# A nanobody against bacterial acylphosphatase

A loop tyrosine, set just ahead of a helix, was the most distinctive residue of the site on the target, a bacterial acylphosphatase. The binder was a 116-residue nanobody (VHH). Every structure and effect described here was computed, and none came from a binding measurement.

Target sequence: MRSVKLKIYGKVQGVYFRVHTQENARQLSLNGYVKNCPDGTVEALAEGDDKNVEAFIEWCRKGPIEASVLRVDIHESTVKNYSGFAILRD

Starting nanobody: QVQLQESGGGLVQAGGSLRLSCAASGNSFSDYAPGWYRQAPGKEREFVAGIDDVGTAYADSVKGRFTISRDNAKNTVYLQMNSLKPEDTAVYYCAAVELGYVTDYWGQGTQVTVSS

Predicted structure:
């Protein structure tokens, strides 16, 4: 069981990134959230099985087709037992 | 709760156009990120186009030919499909993700068939 918080830099807002992130997290049975940040980045928190958390990170490095991901900062986090994977506003 | 109903599918010749509509009943679409997906026989469902509170996105295979739009006053989202190709033949599904929640909603689908 692992939890990570990601800060995703690049051309990542206005490209449906949050919805695609939620779809990927659900396929990987991960809980947490994704949101757009005021500084133009995307923040995601994903918690679940260690292998699936790694797969989620690799997906975020690529992003959806219209995104251009330049960098992903990864911070380990404590498991908080989120229910599902939500898209947050702001 | 929202219920989604697609319409506008049908048979069209290659090069033609169709406009799909997705009407929501119940709650307002303004709190959702609606999108269009499609599934051809024997293939996995694939993303076509999406619109949220910030912008739009398209699959590469439809970019430049398809346009997603929404009319929040009519609680409806549209997919304008131009320059249709036989490979666009599929069942098209409207979906909506509720912002701030984990729930998404799906319509039952509308068939689009493009003859050569």
């Amino acid at each position: 069981m692992r939890s990570v918080k990601l800060k995703i830099y690049g051309k990542v807002q206005g490209v449906y990134f949050r919805v695609h992130t939620q779809e990927n997290a659900r396929q990987l049975s991960l809980n947490g959230y994704v949101k757009n940040c005021p500084d133009g980045t995307v923040e995601a928190l994903a918690e679940g099985d260690d292998k699936n958390v790694e797969a989620f990170i690799e997906w975020c490095r690529k992003g959806p087709i219209e995104a251009s991901v330049l960098r992903v900062d990864i911070h380990e986090s404590t498991v908080k037992n989120y229910s599902g994977f939500a898209i947050l506003r702001d | 709760q929202v219920q989604l109903q697609e319409s506008g599918g049908g048979l069209v010749q290659a090069g033609g156009s169709l406009r799909l509509s997705c009407a929501a009943s119940g709650n307002s679409f303004s709190d959702y990120a609606p999108g269009w997906y499609r599934q051809a026989p024997g293939k996995e469902r694939e993303f076509v186009a999406g619109i949220d509170d910030v912008g739009t996105a398209y699959a590469d295979s439809v970019k430049g030919r398809f346009t997603i739009s929404r009319d929040n006053a009519k609680n409806t989202v549209y997919l304008q499909m131009n320059s249709l190709k036989p490979e666009d033949t599929a069942v098209y599904y409207c979906a909506a993700v509720e912002l701030g929640y984990v729930t998404d909603y799906w319509g039952q689908g509308t068939q689009v068939t493009v003859s050569s």

Residues were numbered sequentially along each chain, not by an antibody scheme. Each variant was built from and compared with the template, the best design at that point. The starting nanobody, which had no reliable modelled placement on the target, was the first template.

## Across the three CDR loops

V97L, in the binder's CDR3, reduced predicted binding. Leucine kept the position hydrophobic while adding a carbon and moving the branch point away from the backbone. Neither design had a dependable pose, so contacts could not explain the difference. V97 stayed.

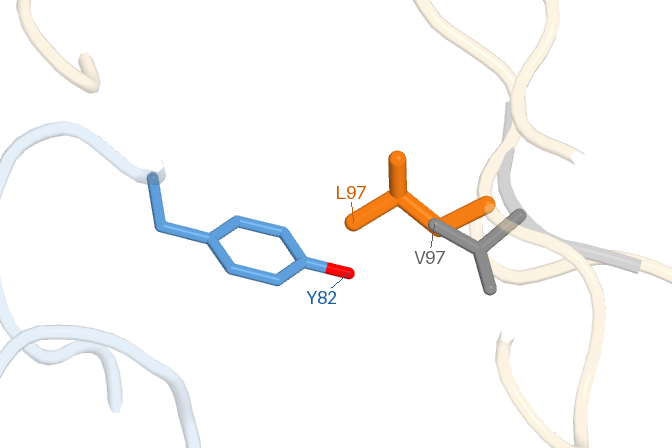
V97L near target Y82, with the old binder laid onto the new pose, the old side chain in gray, the new one in orange and the target in blue. Only one of the repeated predictions is pictured each time, with dashes for its possible hydrogen bonds; a bond that most other predictions lack is treated as absent in the text.

With D31S in CDR1, the design came out behind in the prediction. The mutation exchanged a negative charge for a small, neutral hydroxyl group. The placement was uncertain both before and after, leaving no particular interaction to blame, and the template kept D31.

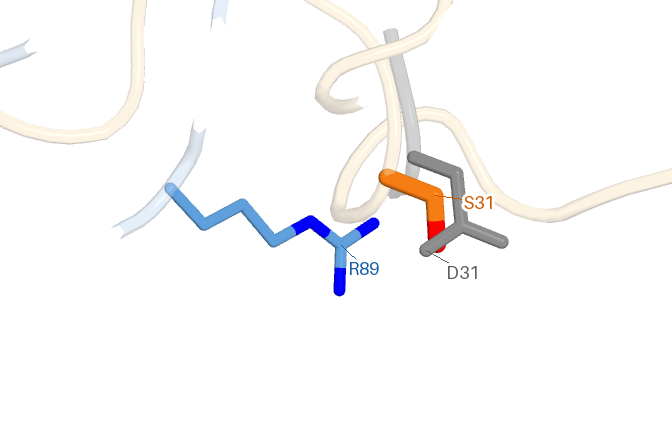
The binder's D31S mutation, shown with target R89.

The CDR3 mutation L99V underperformed in silico. Valine offered a shorter hydrophobic side chain than leucine and may have had less reach toward the target, although without a trustworthy complex this remained a guess. The mutation was dropped.

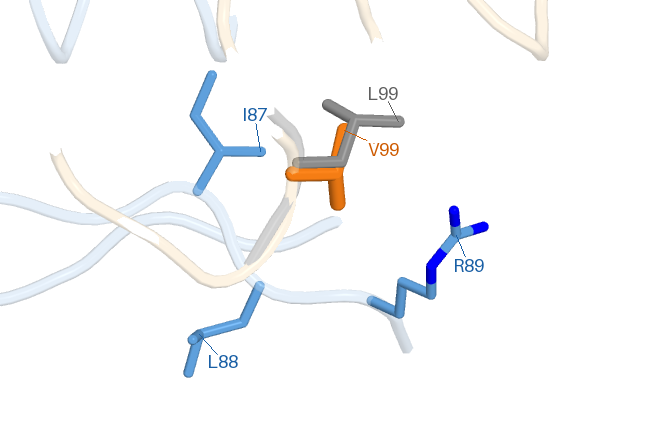
L99V in the binder, alongside target I87, L88 and R89.

For D52R/V97Y, the predicted effect was negative. One mutation reversed a charge in CDR2, and the other put a large aromatic ring into CDR3. The pose remained unresolved, and the loss could not be assigned to either mutation separately. Neither was carried forward.

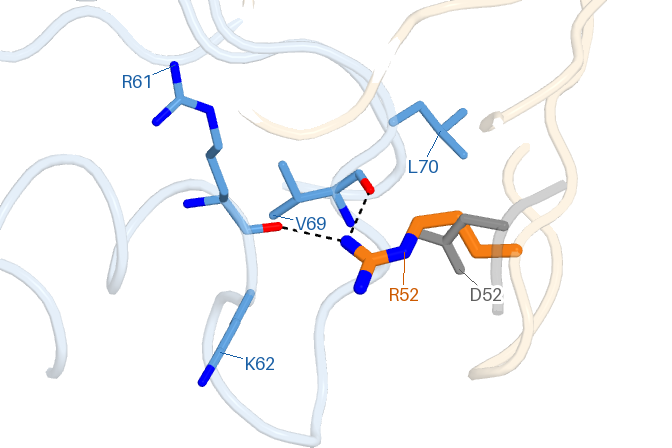
D52R with target R61, K62, V69 and L70, the old binder superimposed on the new pose.

G50S, in CDR2, made the modelled interaction weaker. Serine added a small polar side chain where there had been none and narrowed the backbone's freedom. No reliable contacts were available to show which change mattered, and the starting sequence remained the template.

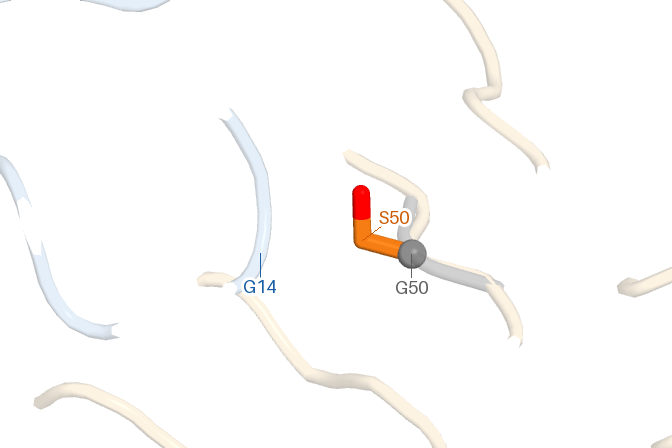
G50S and target G14, with the old binder overlaid on the new pose.

## CDR2, CDR1 and the target stretch from Q13 to R18

D53E, also in CDR2, improved predicted binding. The nanobody now took up a well-defined position, in which its E53 formed a salt bridge with R18 on a target helix. The charge was the same as before, so the extra methylene group may have helped the carboxylate reach the arginine in this template. The variant became the new template.

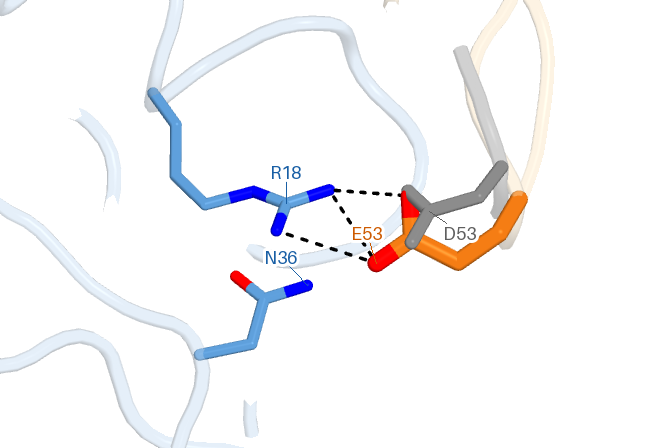
The binder's D53E mutation beside target R18 and N36.

At the neighbouring position, V54I came out behind in the prediction. In the template, binder V54 rested against the target loop residues Q13 and G14, whereas the isoleucine variant could not be placed reliably. A fit so close to the target backbone perhaps left little room for even one more carbon. V54 was retained.

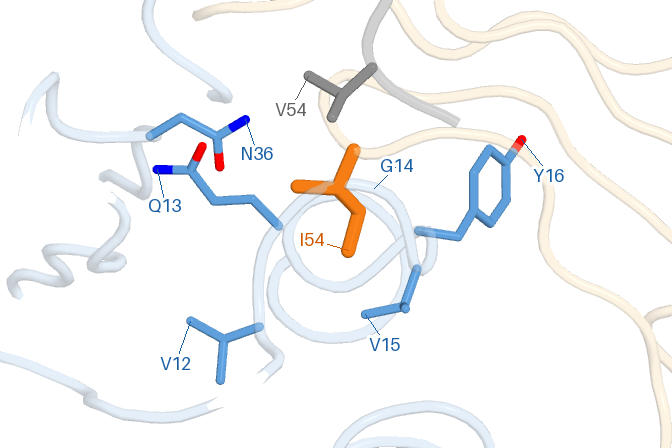
V54I laid onto the earlier design's pose, with target V12, Q13, G14, V15, Y16 and N36.

The predicted effect of A33Y, in CDR1, was negative. Binder A33 had used its backbone to hydrogen-bond with target Y16, and with tyrosine in its place the pose became uncertain. A backbone bond had no need of a larger side chain, and the new ring plausibly obstructed the approach of Y16. The template kept alanine.

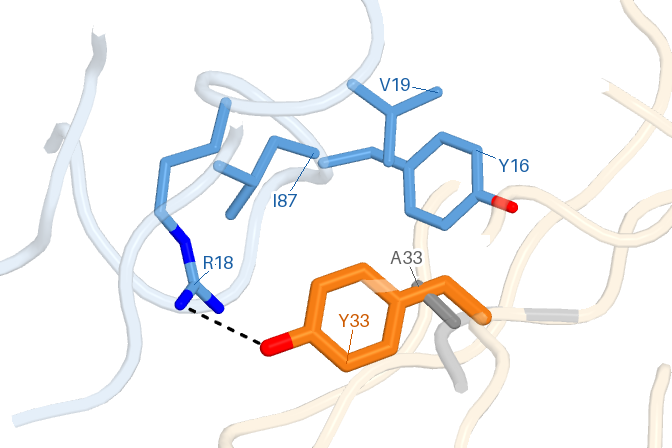
A33Y in the binder, with target Y16, R18, V19 and I87.

G50A, back in CDR2, sharply reduced predicted binding. Binder G50 had only grazed target Y16, yet adding a methyl group left no dependable complex. Together with the serine result, this suggested that glycine either left necessary space beside the target tyrosine or allowed a backbone shape that other residues disfavored. G50 stayed.

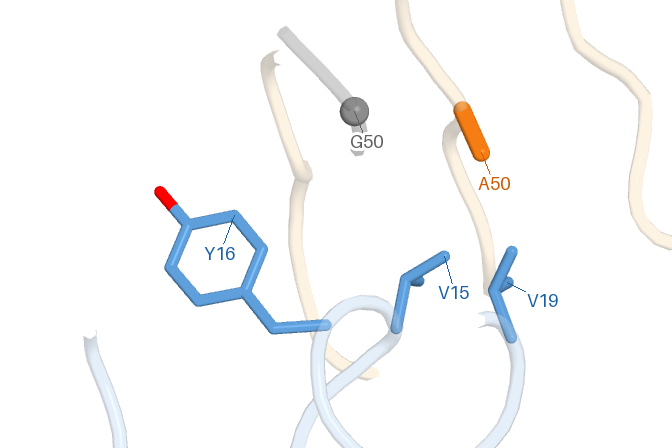
The G50A mutation, drawn with target V15, Y16 and V19.

## CDR3, the target's C-terminal strand and its arginines

L99I, in CDR3, left predicted binding essentially unchanged. Binder L99 lay against target I87 and R89, and isoleucine met the same partners. This surface seemed indifferent to the branching of two equally large aliphatic side chains. With nothing gained, the template kept leucine.

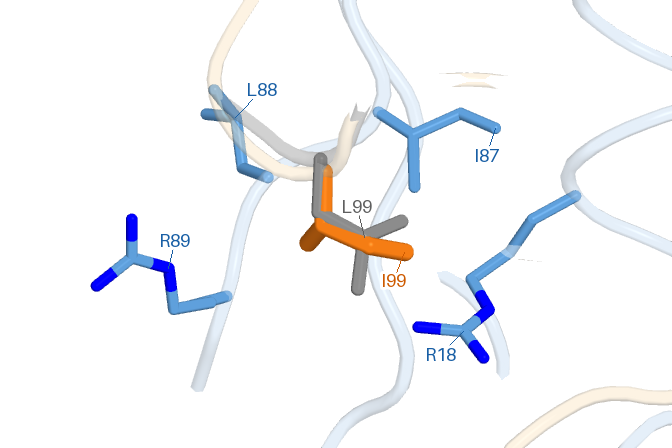
L99I in the binder, near target R18, I87, L88 and R89.

At the same position, L99Y outperformed the template in silico. The partners were again target I87 and R89, so the gain did not come with a newly contacted residue. A broad aromatic ring may have covered the isoleucine and the long arginine side chain more fully, a reading consistent with the neutral isoleucine result and the loss with the smaller valine. Y99 was carried forward.

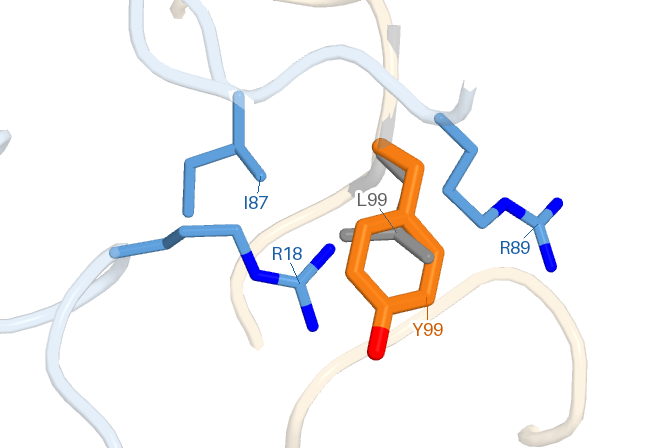
The binder's L99Y mutation with target R18, I87 and R89.

With D104T, farther along CDR3, the modelled interaction got stronger. Binder D104 had formed a salt bridge with R26 on the target helix, and threonine made a hydrogen bond to that arginine instead. Giving up a charge pair need not have been costly, since a neutral hydroxyl could keep a polar contact while paying less to shed its water. That explanation was an inference, and T104 joined the template.

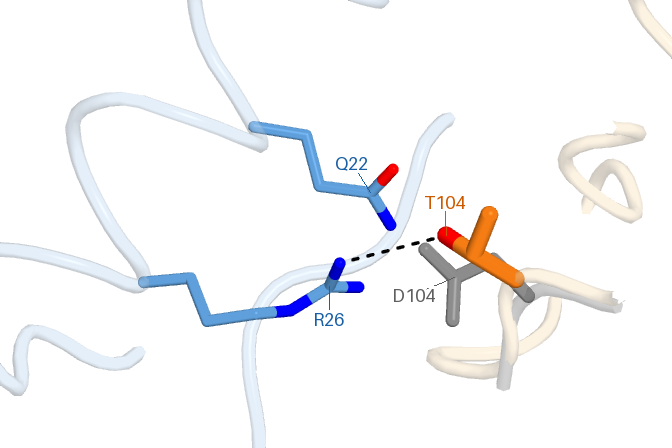
D104T in the binder, shown beside target Q22 and R26.

E53D/G100H, spanning CDR2 and CDR3, came out ahead in the prediction. Binder E53 had paired with target R18, while the restored D53 formed salt bridges with both R18 and R89. Binder H100 preserved the backbone-to-backbone hydrogen bond that glycine had made with target I87. It also settled against target L88 and R89 and hydrogen-bonded to the R89 backbone.

Elsewhere, binder D52 gained contact with target Y16, and binder D31 lost its salt bridge to target R89. Fuller engagement of the target's C-terminal end was a plausible reason for the gain, but neither mutation could be credited alone. Aspartate had earlier trailed glutamate at position 53, so the preferred length may have depended on the surrounding sequence. Both mutations entered the template.

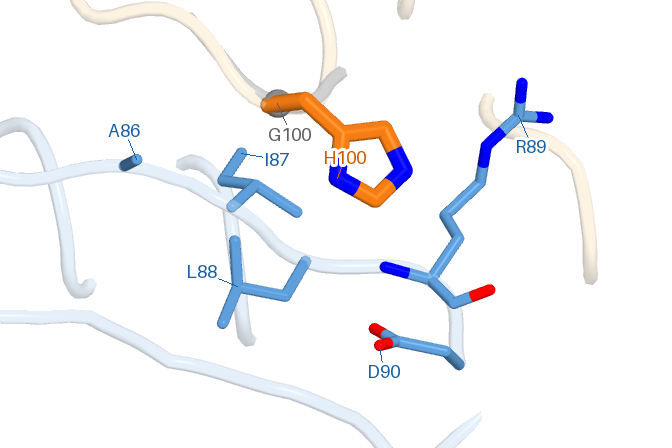
G100H in the binder, with target A86, I87, L88, R89 and D90.

## The far end of CDR2 and the target's E66 loop

T56K, in CDR2, made no appreciable difference to predicted binding. Binder T56 had only glancing contact with target G14, V15 and E66, and the same was true of lysine. The new positive charge formed no salt bridge with E66, which suggested a side chain facing mostly into solvent. The template kept T56.

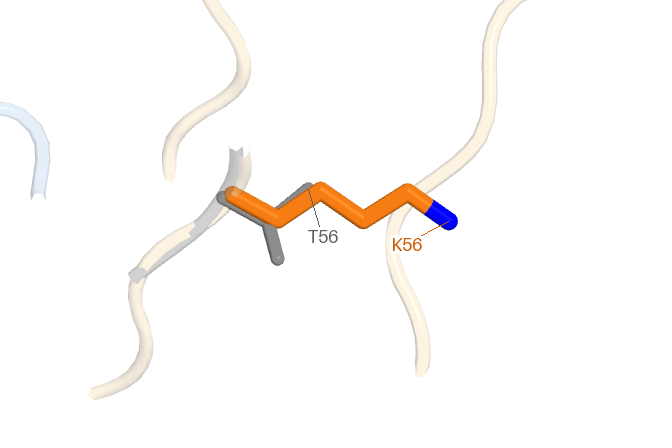
The binder's T56K mutation, with no target residue close enough to be drawn.

Y58T came out about level with the template in the prediction. This CDR2 position hydrogen-bonded to target E66 through its backbone, and the bond survived the exchange of a ring for a small side chain. Binder F47 gained contact with target I65, and binder K63 with target E66, but these additions brought no net advantage. Y58 was left in place.

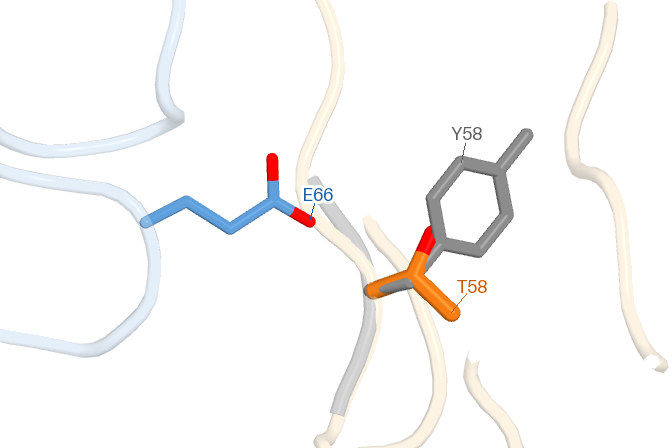
Y58T in the binder, next to target E66.

## CDR2 and CDR3 across the target's helix and loops

For G50I/T104W, the predicted effect was strongly negative. In the template, G50 of CDR2 brushed target Y16 and T104 of CDR3 hydrogen-bonded to target R26, but the variant had no credible placement. The earlier serine and alanine results made isoleucine at position 50 a likely contributor. Tryptophan also replaced a small hydroxyl side chain with a bulky one, however, and the two effects could not be separated. Both mutations were discarded.

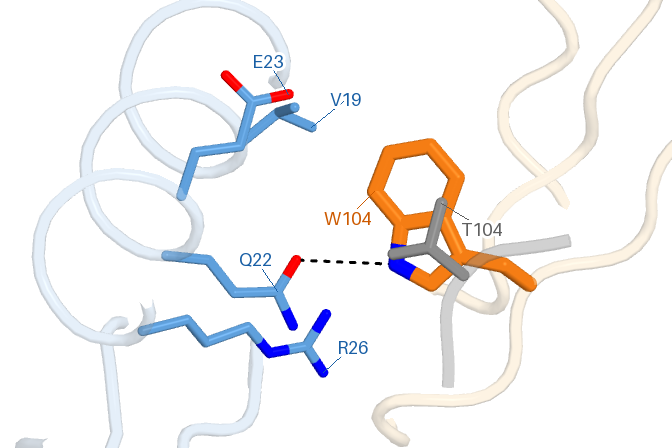
T104W in the binder, with target V19, Q22, E23 and R26.

D53Q, in CDR2, made the modelled interaction much weaker. The salt bridges from binder D53 to target R18 and R89 gave way to a glutamine hydrogen bond with the backbone of target V15, and the pose shifted. Binder D52 lost its own salt bridge to R18, and framework Y37 lost both its hydrogen bond and its packing with target E23.

In the new pose, D52 lay against target G14 and hydrogen-bonded to the V15 backbone, while the backbone of binder G35 bonded to target Y16. These contacts did not make up the loss. Because the similarly sized glutamate had been accepted here, the missing charge seemed a likelier cause than the added length. D53 stayed.

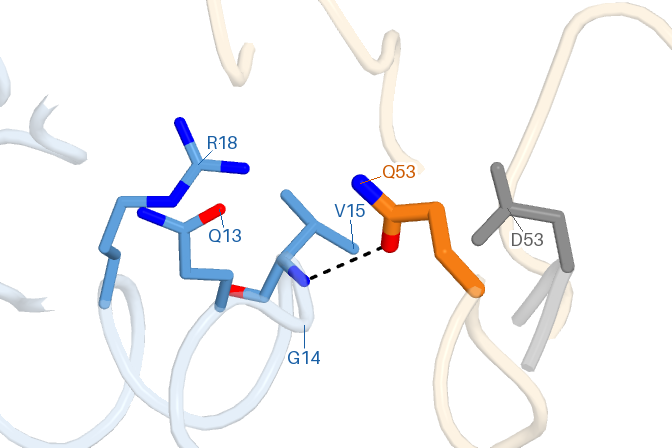
D53Q with target Q13, G14, V15 and R18, the old binder laid onto the new pose.

Y58W, at the far end of CDR2, underperformed in silico. The backbone hydrogen bond from binder Y58 to target E66 disappeared, and tryptophan only skimmed target I65 and E66. Tyrosine and threonine had both supported that bond, so the larger indole may have pushed the backbone out of reach. The mutation was not kept.

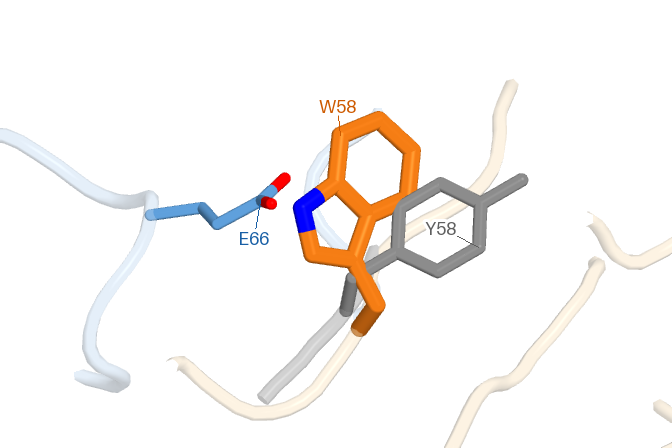
The binder's Y58W mutation, drawn with target E66.

With Y99E in CDR3, predicted binding was greatly reduced. Binder Y99 had lain across target I87 and R89, whereas the glutamate variant had no reliable pose. Although an acid could in principle have paired with R89, the series at this position pointed to a need for broad nonpolar surface. Repulsion from the binder's D53, already engaged with R89, may also have contributed. Y99 was retained.

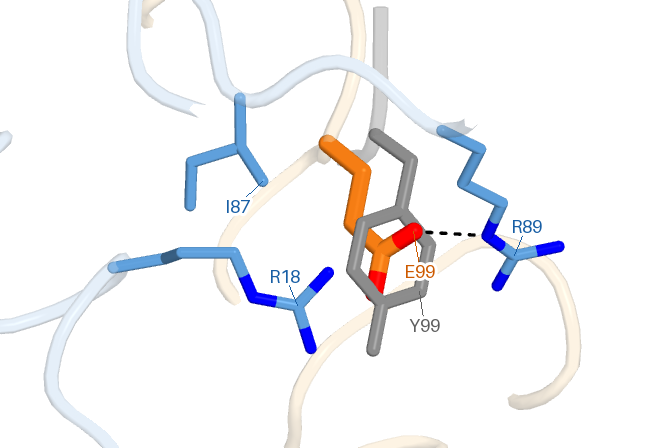
Y99E in the binder, alongside target R18, I87 and R89.

## The whole interface

The best design overall was the template produced by E53D/G100H. It came out far ahead of the starting nanobody in the prediction and had a confidently modelled interface. Because position 53 had returned to aspartate, its net mutations were L99Y/G100H/D104T, all in CDR3.

Final nanobody: QVQLQESGGGLVQAGGSLRLSCAASGNSFSDYAPGWYRQAPGKEREFVAGIDDVGTAYADSVKGRFTISRDNAKNTVYLQMNSLKPEDTAVYYCAAVEYHYVTTYWGQGTQVTVSS

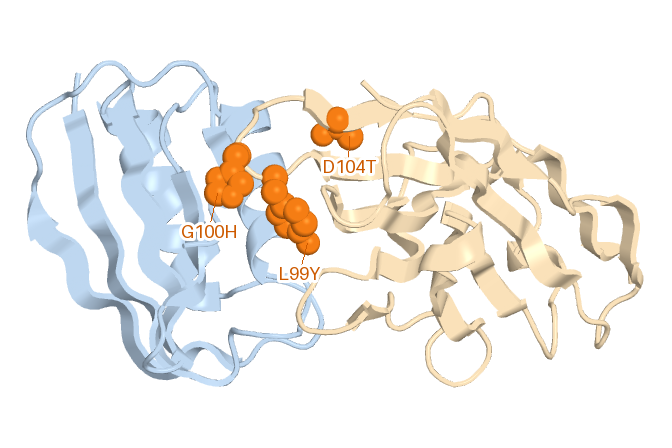
The whole final complex, with the target in pale blue, the binder in pale orange and the side chains that differ from the start as orange spheres.

Along the target's C-terminal strand and tail, the predictions favored broad side chains combined with backbone pairing. Tyrosine did best at binder position 99, against target I87 and R89. Binder H100, tested only alongside another mutation, paired with the I87 backbone and reached L88 and R89. Binder V102 covered target G84 and F85 and bonded through its backbone to target R26, an arginine for which a small, neutral threonine at binder position 104 was preferred to aspartate.

Opposite target R18, the predictions favored negative charge, supplied by binder D52 and D53, with D53 also reaching R89. Around the target loop bearing Y16, they favored compact binder residues: glycine at 50, alanine at 33 and valine at 54. Binder A57, F47 and the P34 backbone also met Y16, while binder V97 and Y37 engaged V19 and E23 on the target helix. Of these last five, only V97 was varied, so the roles of the others rested on modelled contacts alone.

The changes to avoid, by these predictions, were a side chain at binder position 50, loss of the acid at 53 and an acid at 99, followed by extra bulk at 33, 54 or 97. There was more latitude toward target E66, where binder position 56 tolerated lysine, and position 58 accepted tyrosine or threonine, both of which preserved the backbone hydrogen bond that tryptophan lost.